# An antibody Fv against an ArsR family regulator

The target was an ArsR family transcriptional regulator from Gammaproteobacteria, possibly a single domain of that protein.

Target sequence: MSFNQILTESIRLALLQALEQDPGYSHNENILQMILASVGHDVSADRVRTELRWLEEQGLLAITTVGELLIAKVTQRGVDVALGRSRIDGIGRARP

Its binding site combined a largely hydrophobic helix face with neighbouring strands and loops. The binder was an antibody Fv, with a heavy chain (HC) and a light chain (LC).

Starting design: VH: QVQLKESGPGLVAPSQSLSITCTVSGFSLGPLFVNWVRQPPGKGLEWLGMIIMGNIVPYNSALKSRLSISKDNSKSQVFLKMNSLHTDDTARYYCARPDDIPSLYWGQGTTLTVSS VL: DIQMTQSPASLSASVGETVTITCRASGNISAVLAWYQQKQGKSPQLLVYYGEILIDGVPSRFSGSGSGTQYSLKINSLQPEDFGSYYCQHYYGATYTFGGGTKLEIK

Numbering runs sequentially along each chain, and residues without an HC or LC label belong to the target. All structures and effects on binding were computed, and none was measured.

At the start, HC F33, M50 and I52 covered the helix residues I31, M34 and I35. HC CDR-H1 and CDR-H3 met the stretch from Q21 to N28, while LC V32 and Y50 lay against the strand patch of V66, L69 and I71. Each variant was compared with the working design, the best one so far.

## The light-chain surface

LC G93P/Y96W was expected to hurt binding. The original CDR-L3 residues had brushed N30, I31 and M34, and neither replacement kept a steady contact. HC D100 also lost contacts with H27 and N28, suggesting that a stiffer, bulkier loop disturbed its heavy-chain neighbour.

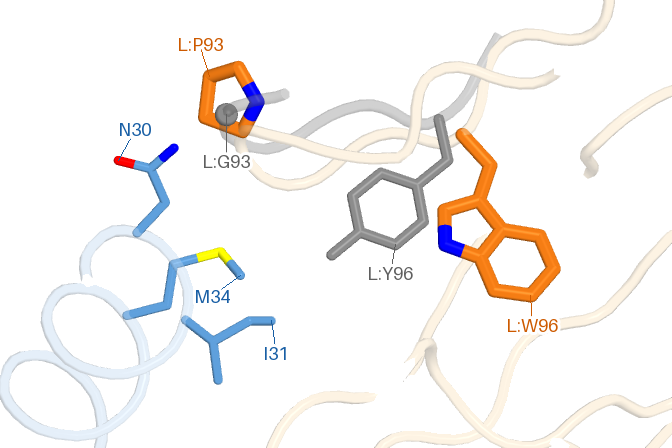
LC G93P/Y96W near N30, I31 and M34, with old side chains gray, new ones orange and target residues blue. Throughout, dashed lines are the polar contacts of just the one model drawn; the discussion ignores those that don't recur across predictions.

For HC L32M with LC Y50F/Y92R, the prediction was a severe loss. HC L32 had rested on P23, LC Y92 had grazed N30 and L69, and LC Y50 had covered the strand patch while hydrogen-bonding to N28. Phenylalanine lacks the hydroxyl for such a bond, but the variant could not be placed reliably on the target, so the cause remained open.

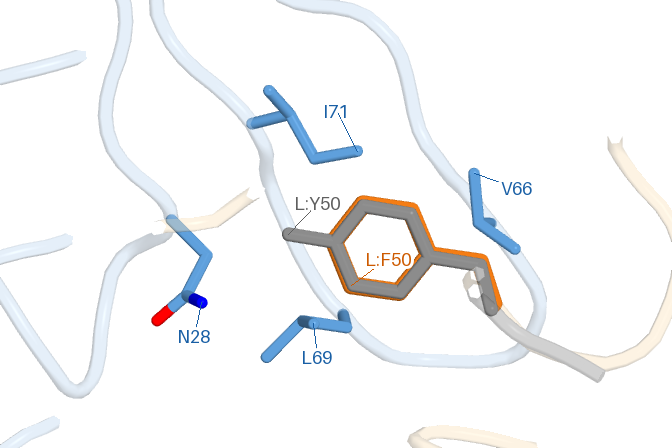
LC Y50F with N28, V66, L69 and I71.

## The acidic loop and the strands

HC F27Y/P98M/D100N was expected to help, and it became the working design. HC Y27 kept the ring contact with P23 and added a hydrogen bond to the Q21 backbone. HC M98 just reached I31, where proline had made no steady contact. HC N100 stayed against S26 but gave up the aspartate's hydrogen bonds to S26, H27 and N28. Elsewhere, LC S30 gained a bond to the E68 backbone, and HC R97 lost its salt bridge to D22. Removing a negative charge near D22 may have offset these losses, although no edit could be credited alone.

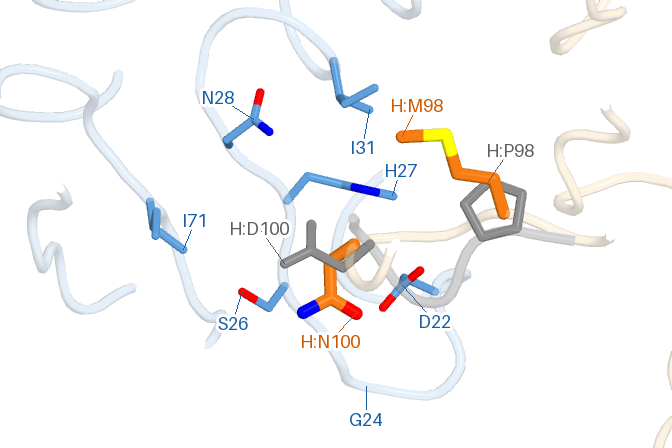
HC D100N/P98M with D22, S26, H27, N28 and I31.

LC A31N/Y50D was expected to hurt badly. LC N31 only skimmed V66 and G67, little more than alanine had done. LC D50 still met V66 but lost the tyrosine's contact with I71 and its bond to N28, and the LC S30 bond to E68 disappeared. A short, charged side chain was probably a poor cover for this hydrophobic patch.

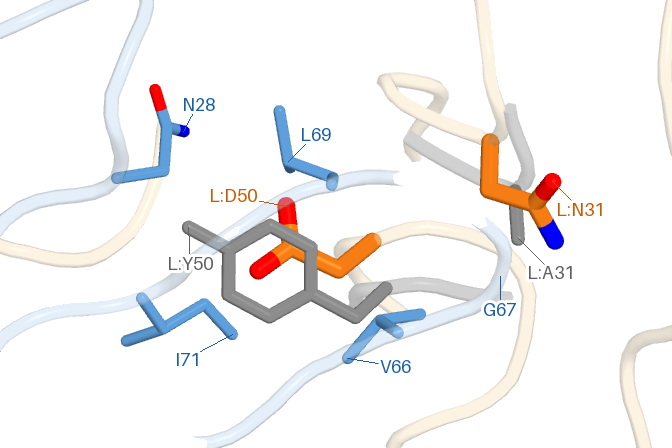
LC Y50D/A31N with N28, V66, G67, L69 and I71.

A large predicted loss also followed HC Y27V/N100L. Valine reached neither P23 nor the Q21 backbone, both of which the tyrosine had engaged. Leucine kept the S26 contact but placed a nonpolar group in polar surroundings, and LC S30 again let go of E68. Either edit could have been costly.

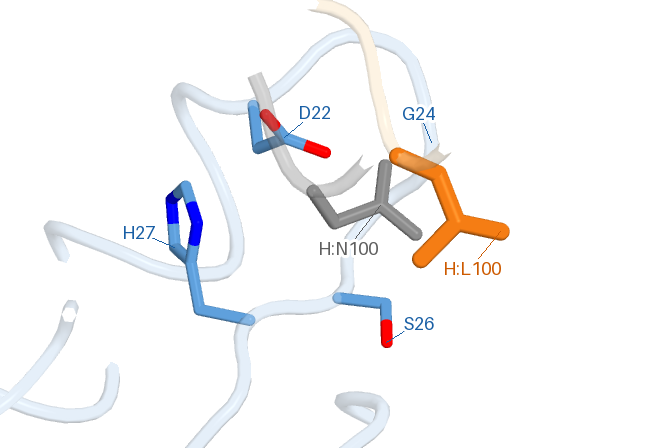
HC N100L with D22, G24, S26 and H27.

## The helix face

HC M53G with LC G93T was expected to help, and this pair was carried into the working design. Methionine had lain against I35, whereas glycine merely brushed S38, and the neighbouring HC I52 now met I35 instead. LC T93 made no steady contact where glycine had grazed N30 and M34, but the backbone of LC Y92 gained a hydrogen bond to N30. HC Y27 lost its bond to Q21. The benefit seemed to come through neighbouring residues, perhaps because the loops settled differently against the helix.

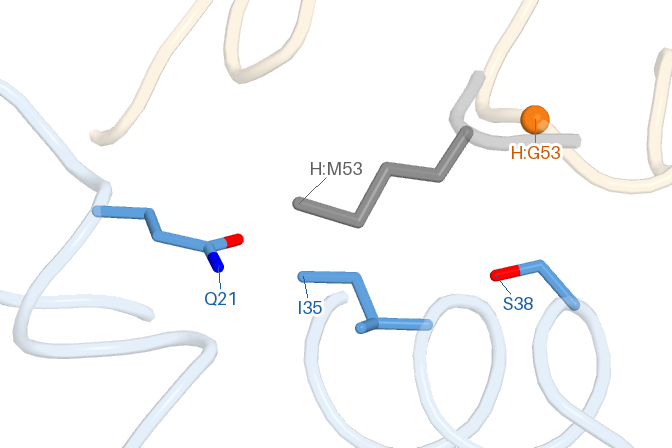
HC M53G with Q21, I35 and S38.

## The flanks of the site

HC P31R with LC S30R/Y92N was expected to hurt considerably. HC R31 kept the proline's contact with Q21 and bonded to the backbone of E20 and Q21. LC S30 had been hydrogen-bonded to the backbone of V66 and E68; arginine instead formed a salt bridge with E29 and came close to the like-charged R49. LC N92 added a bond to N30 but lost the ring's contact with L69. The new polar contacts apparently did not repay what they displaced.

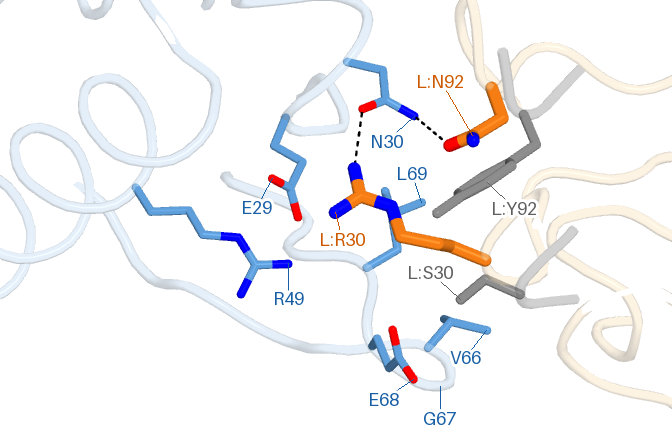
LC S30R/Y92N with E29, N30, R49, V66, E68 and L69.

The pair HC P31R and LC S30R was likewise predicted to bind far more weakly, so the LC Y92 edit was not needed for a large loss. HC R31 simply lay against Q21, as proline had. LC R30 traded the serine's backbone bonds for a salt bridge with E68. Exposed salt bridges compete with water and are often worth less than they appear.

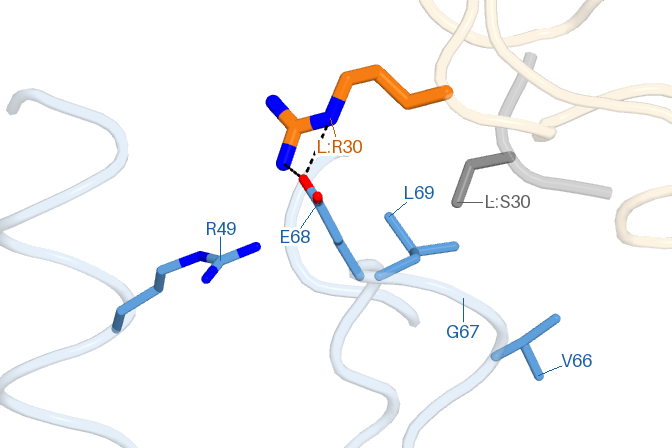
LC S30R with R49, V66, G67, E68 and L69.

HC P31R combined with LC V32L was expected to hurt greatly. Arginine added a hydrogen bond to Q21, and leucine met L69 just as valine had. However, LC S30 lost its bonds to V66 and E68, and HC I52 left I35. The larger side chains may have shifted the fit across the site.

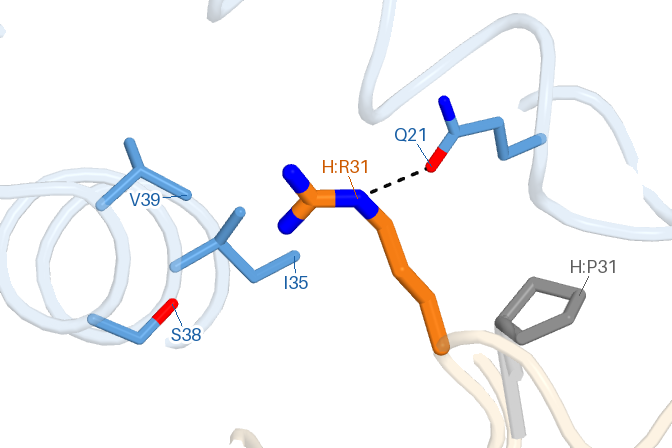
HC P31R with Q21, I35, S38 and V39.

With HC L32N and LC V32L, predicted binding fell steeply. HC position 32 had no steady target contact before or after the edit, and LC L32 retained L69. The LC S30 bonds were lost again, as was a contact between HC N100 and D22. The damage therefore seemed indirect, possibly through altered loop support.

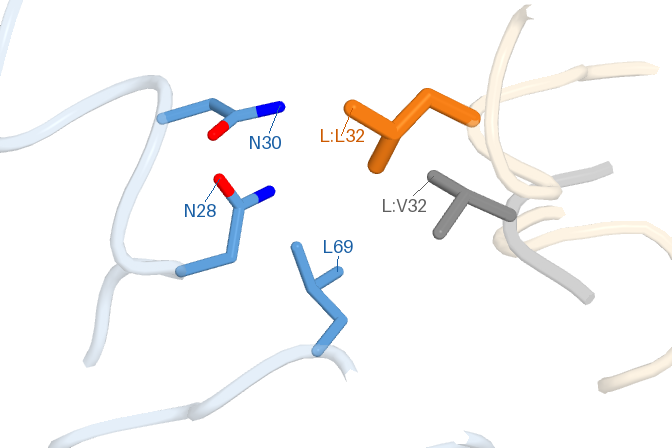
LC V32L with N28, N30 and L69.

## CDR-H2 and the light-chain loops

HC G53F/P58Y with LC V32L was expected to hurt, though not drastically. Where glycine had only brushed S38, HC F53 met Q21, I35 and V39, and its backbone bonded to S38. HC Y58 engaged M34 more fully than proline had, and LC L32 reached N30 as well as L69. In exchange, HC I52 lost I35, HC I56 lost A37 and HC N100 lost D22. The LC S30 bonds survived, showing that LC V32L did not always break them.

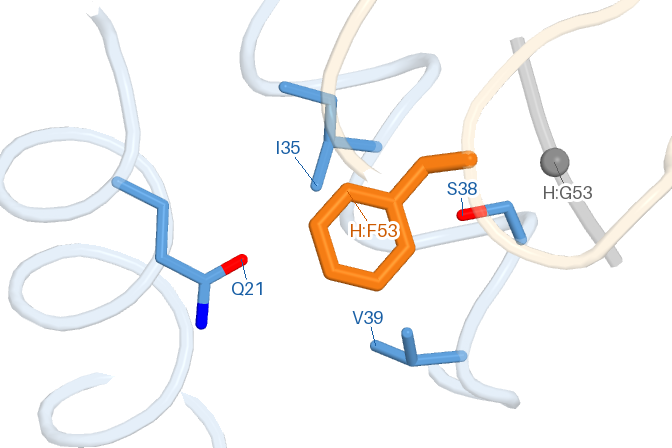
HC G53F with Q21, I35, S38 and V39.

HC G53F with LC A31I brought a large expected penalty. Phenylalanine lay against A18, Q21 and I35, and isoleucine pressed on V66 and G67, where alanine had only grazed V66. LC S30 lost its backbone bonds, and HC I52 again lost I35. In both variants carrying it, the ring appeared to take over a helix contact that HC I52 had already supplied.

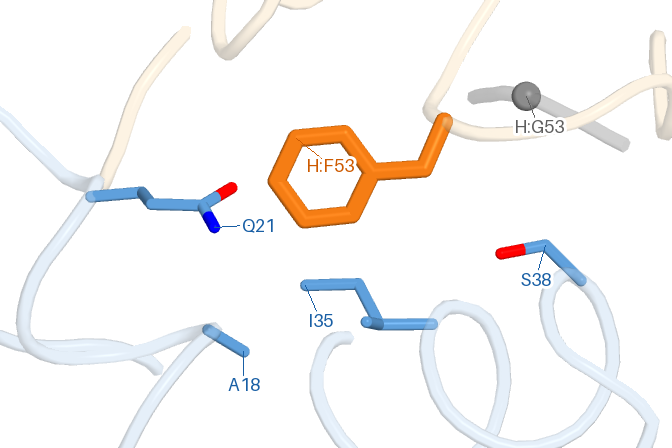
HC G53F with A18, Q21, I35 and S38.

HC P58Y with LC S30R was expected to hurt markedly. Tyrosine again made fuller contact with M34, while arginine exchanged the serine's backbone bonds for a position that paired it with E68 but lay close to R49. The light chain gained contacts with L69 and N30, but the heavy chain lost some with I35, A37 and D22.

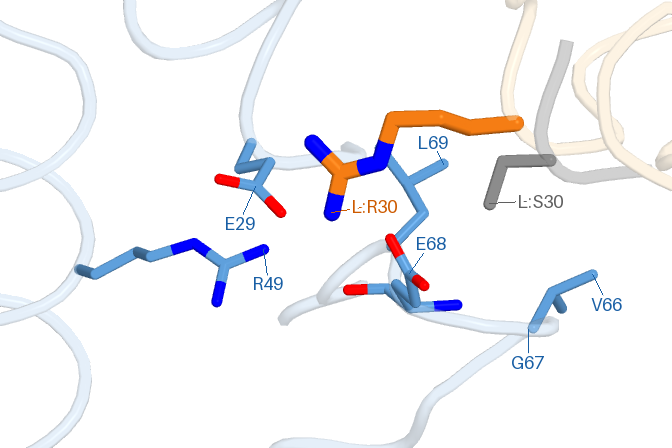
LC S30R with E29, R49, V66 and E68.

Modelled binding dropped sharply with LC S30R/T93N. LC N93, like threonine, made no steady contact, and LC R30 again sat near both E68 and R49 in place of the serine's bonds. HC Y27 regained its Q21 bond, but LC Y92 left L69 and HC I52 left I35. Loss of the serine's bonds was a plausible shared cause in the LC S30R variants, although that edit was never tested alone.

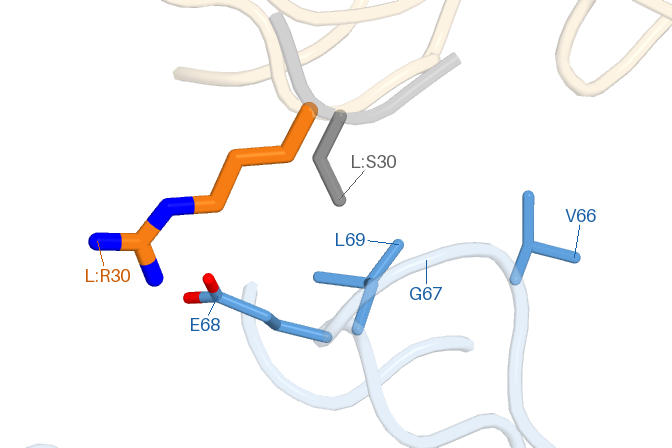
LC S30R with V66, G67, E68 and L69.

HC P31R with LC V32L/T93N was expected to hurt substantially. Arginine bonded to Q21, leucine kept L69, and the LC N93 backbone gained a bond to N30. Meanwhile, HC I52 lost I35, HC N100 lost D22 and LC S30 lost V66. Every HC P31R variant fared poorly despite keeping Q21, perhaps because proline helped hold CDR-H1 in shape, but other edits always accompanied it.

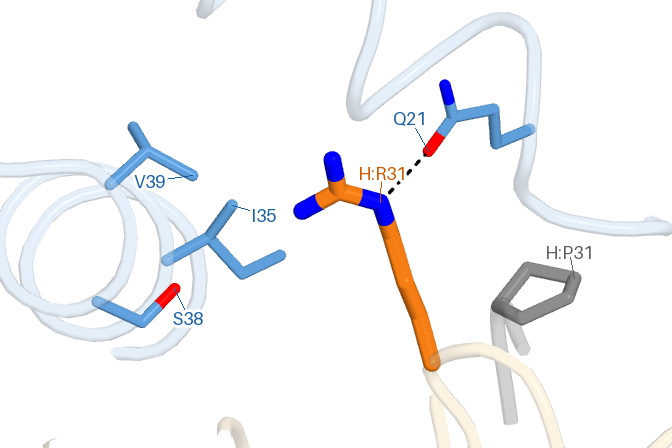
HC P31R with Q21, I35, S38 and V39.

## The whole interface

The best design carried HC F27Y/M53G/P98M/D100N and LC G93T. It was predicted to bind far better than the start, with moderate confidence in the modelled interface.

Final design: VH: QVQLKESGPGLVAPSQSLSITCTVSGYSLGPLFVNWVRQPPGKGLEWLGMIIGGNIVPYNSALKSRLSISKDNSKSQVFLKMNSLHTDDTARYYCARMDNIPSLYWGQGTTLTVSS VL: DIQMTQSPASLSASVGETVTITCRASGNISAVLAWYQQKQGKSPQLLVYYGEILIDGVPSRFSGSGSGTQYSLKINSLQPEDFGSYYCQHYYTATYTFGGGTKLEIK

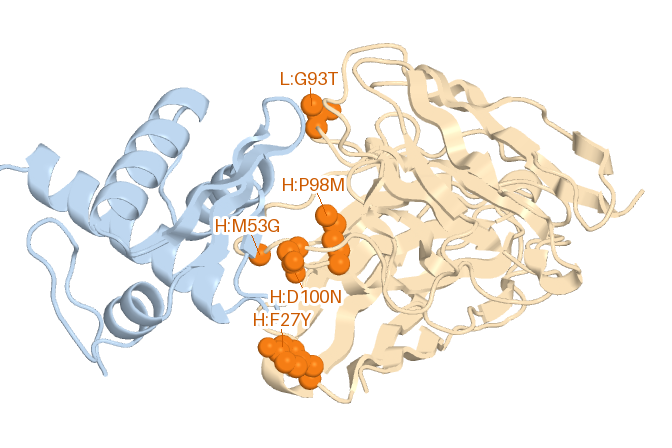
The final complex, with the target pale blue, the binder pale orange and side chains that differ from the start shown as orange spheres.

On the helix, the predictions favored hydrophobic cover of I31, M34, I35 and A37 by HC F33, M50, I52, I56 and M98, with glycine at HC 53 leaving room. Around Q21 to S26, they favored an aromatic ring at HC 27 against P23, proline at HC 31 and a neutral, polar residue at HC 100. HC D99 remained near the like-charged D22 and was never edited.

On the strand side, they favored tyrosine at LC 50, which both bonded to N28 and covered V66 and I71. Valine at LC 32 and tyrosine at LC 92 covered L69, and a small serine at LC 30 bonded to the target backbone.

Because edits came in groups, these preferences remained inferences. The predictions argued against arginine at HC 31 or LC 30, aspartate at LC 50, and added bulk at HC 53 or LC 31 and 32, where new contacts usually came with the loss of established ones.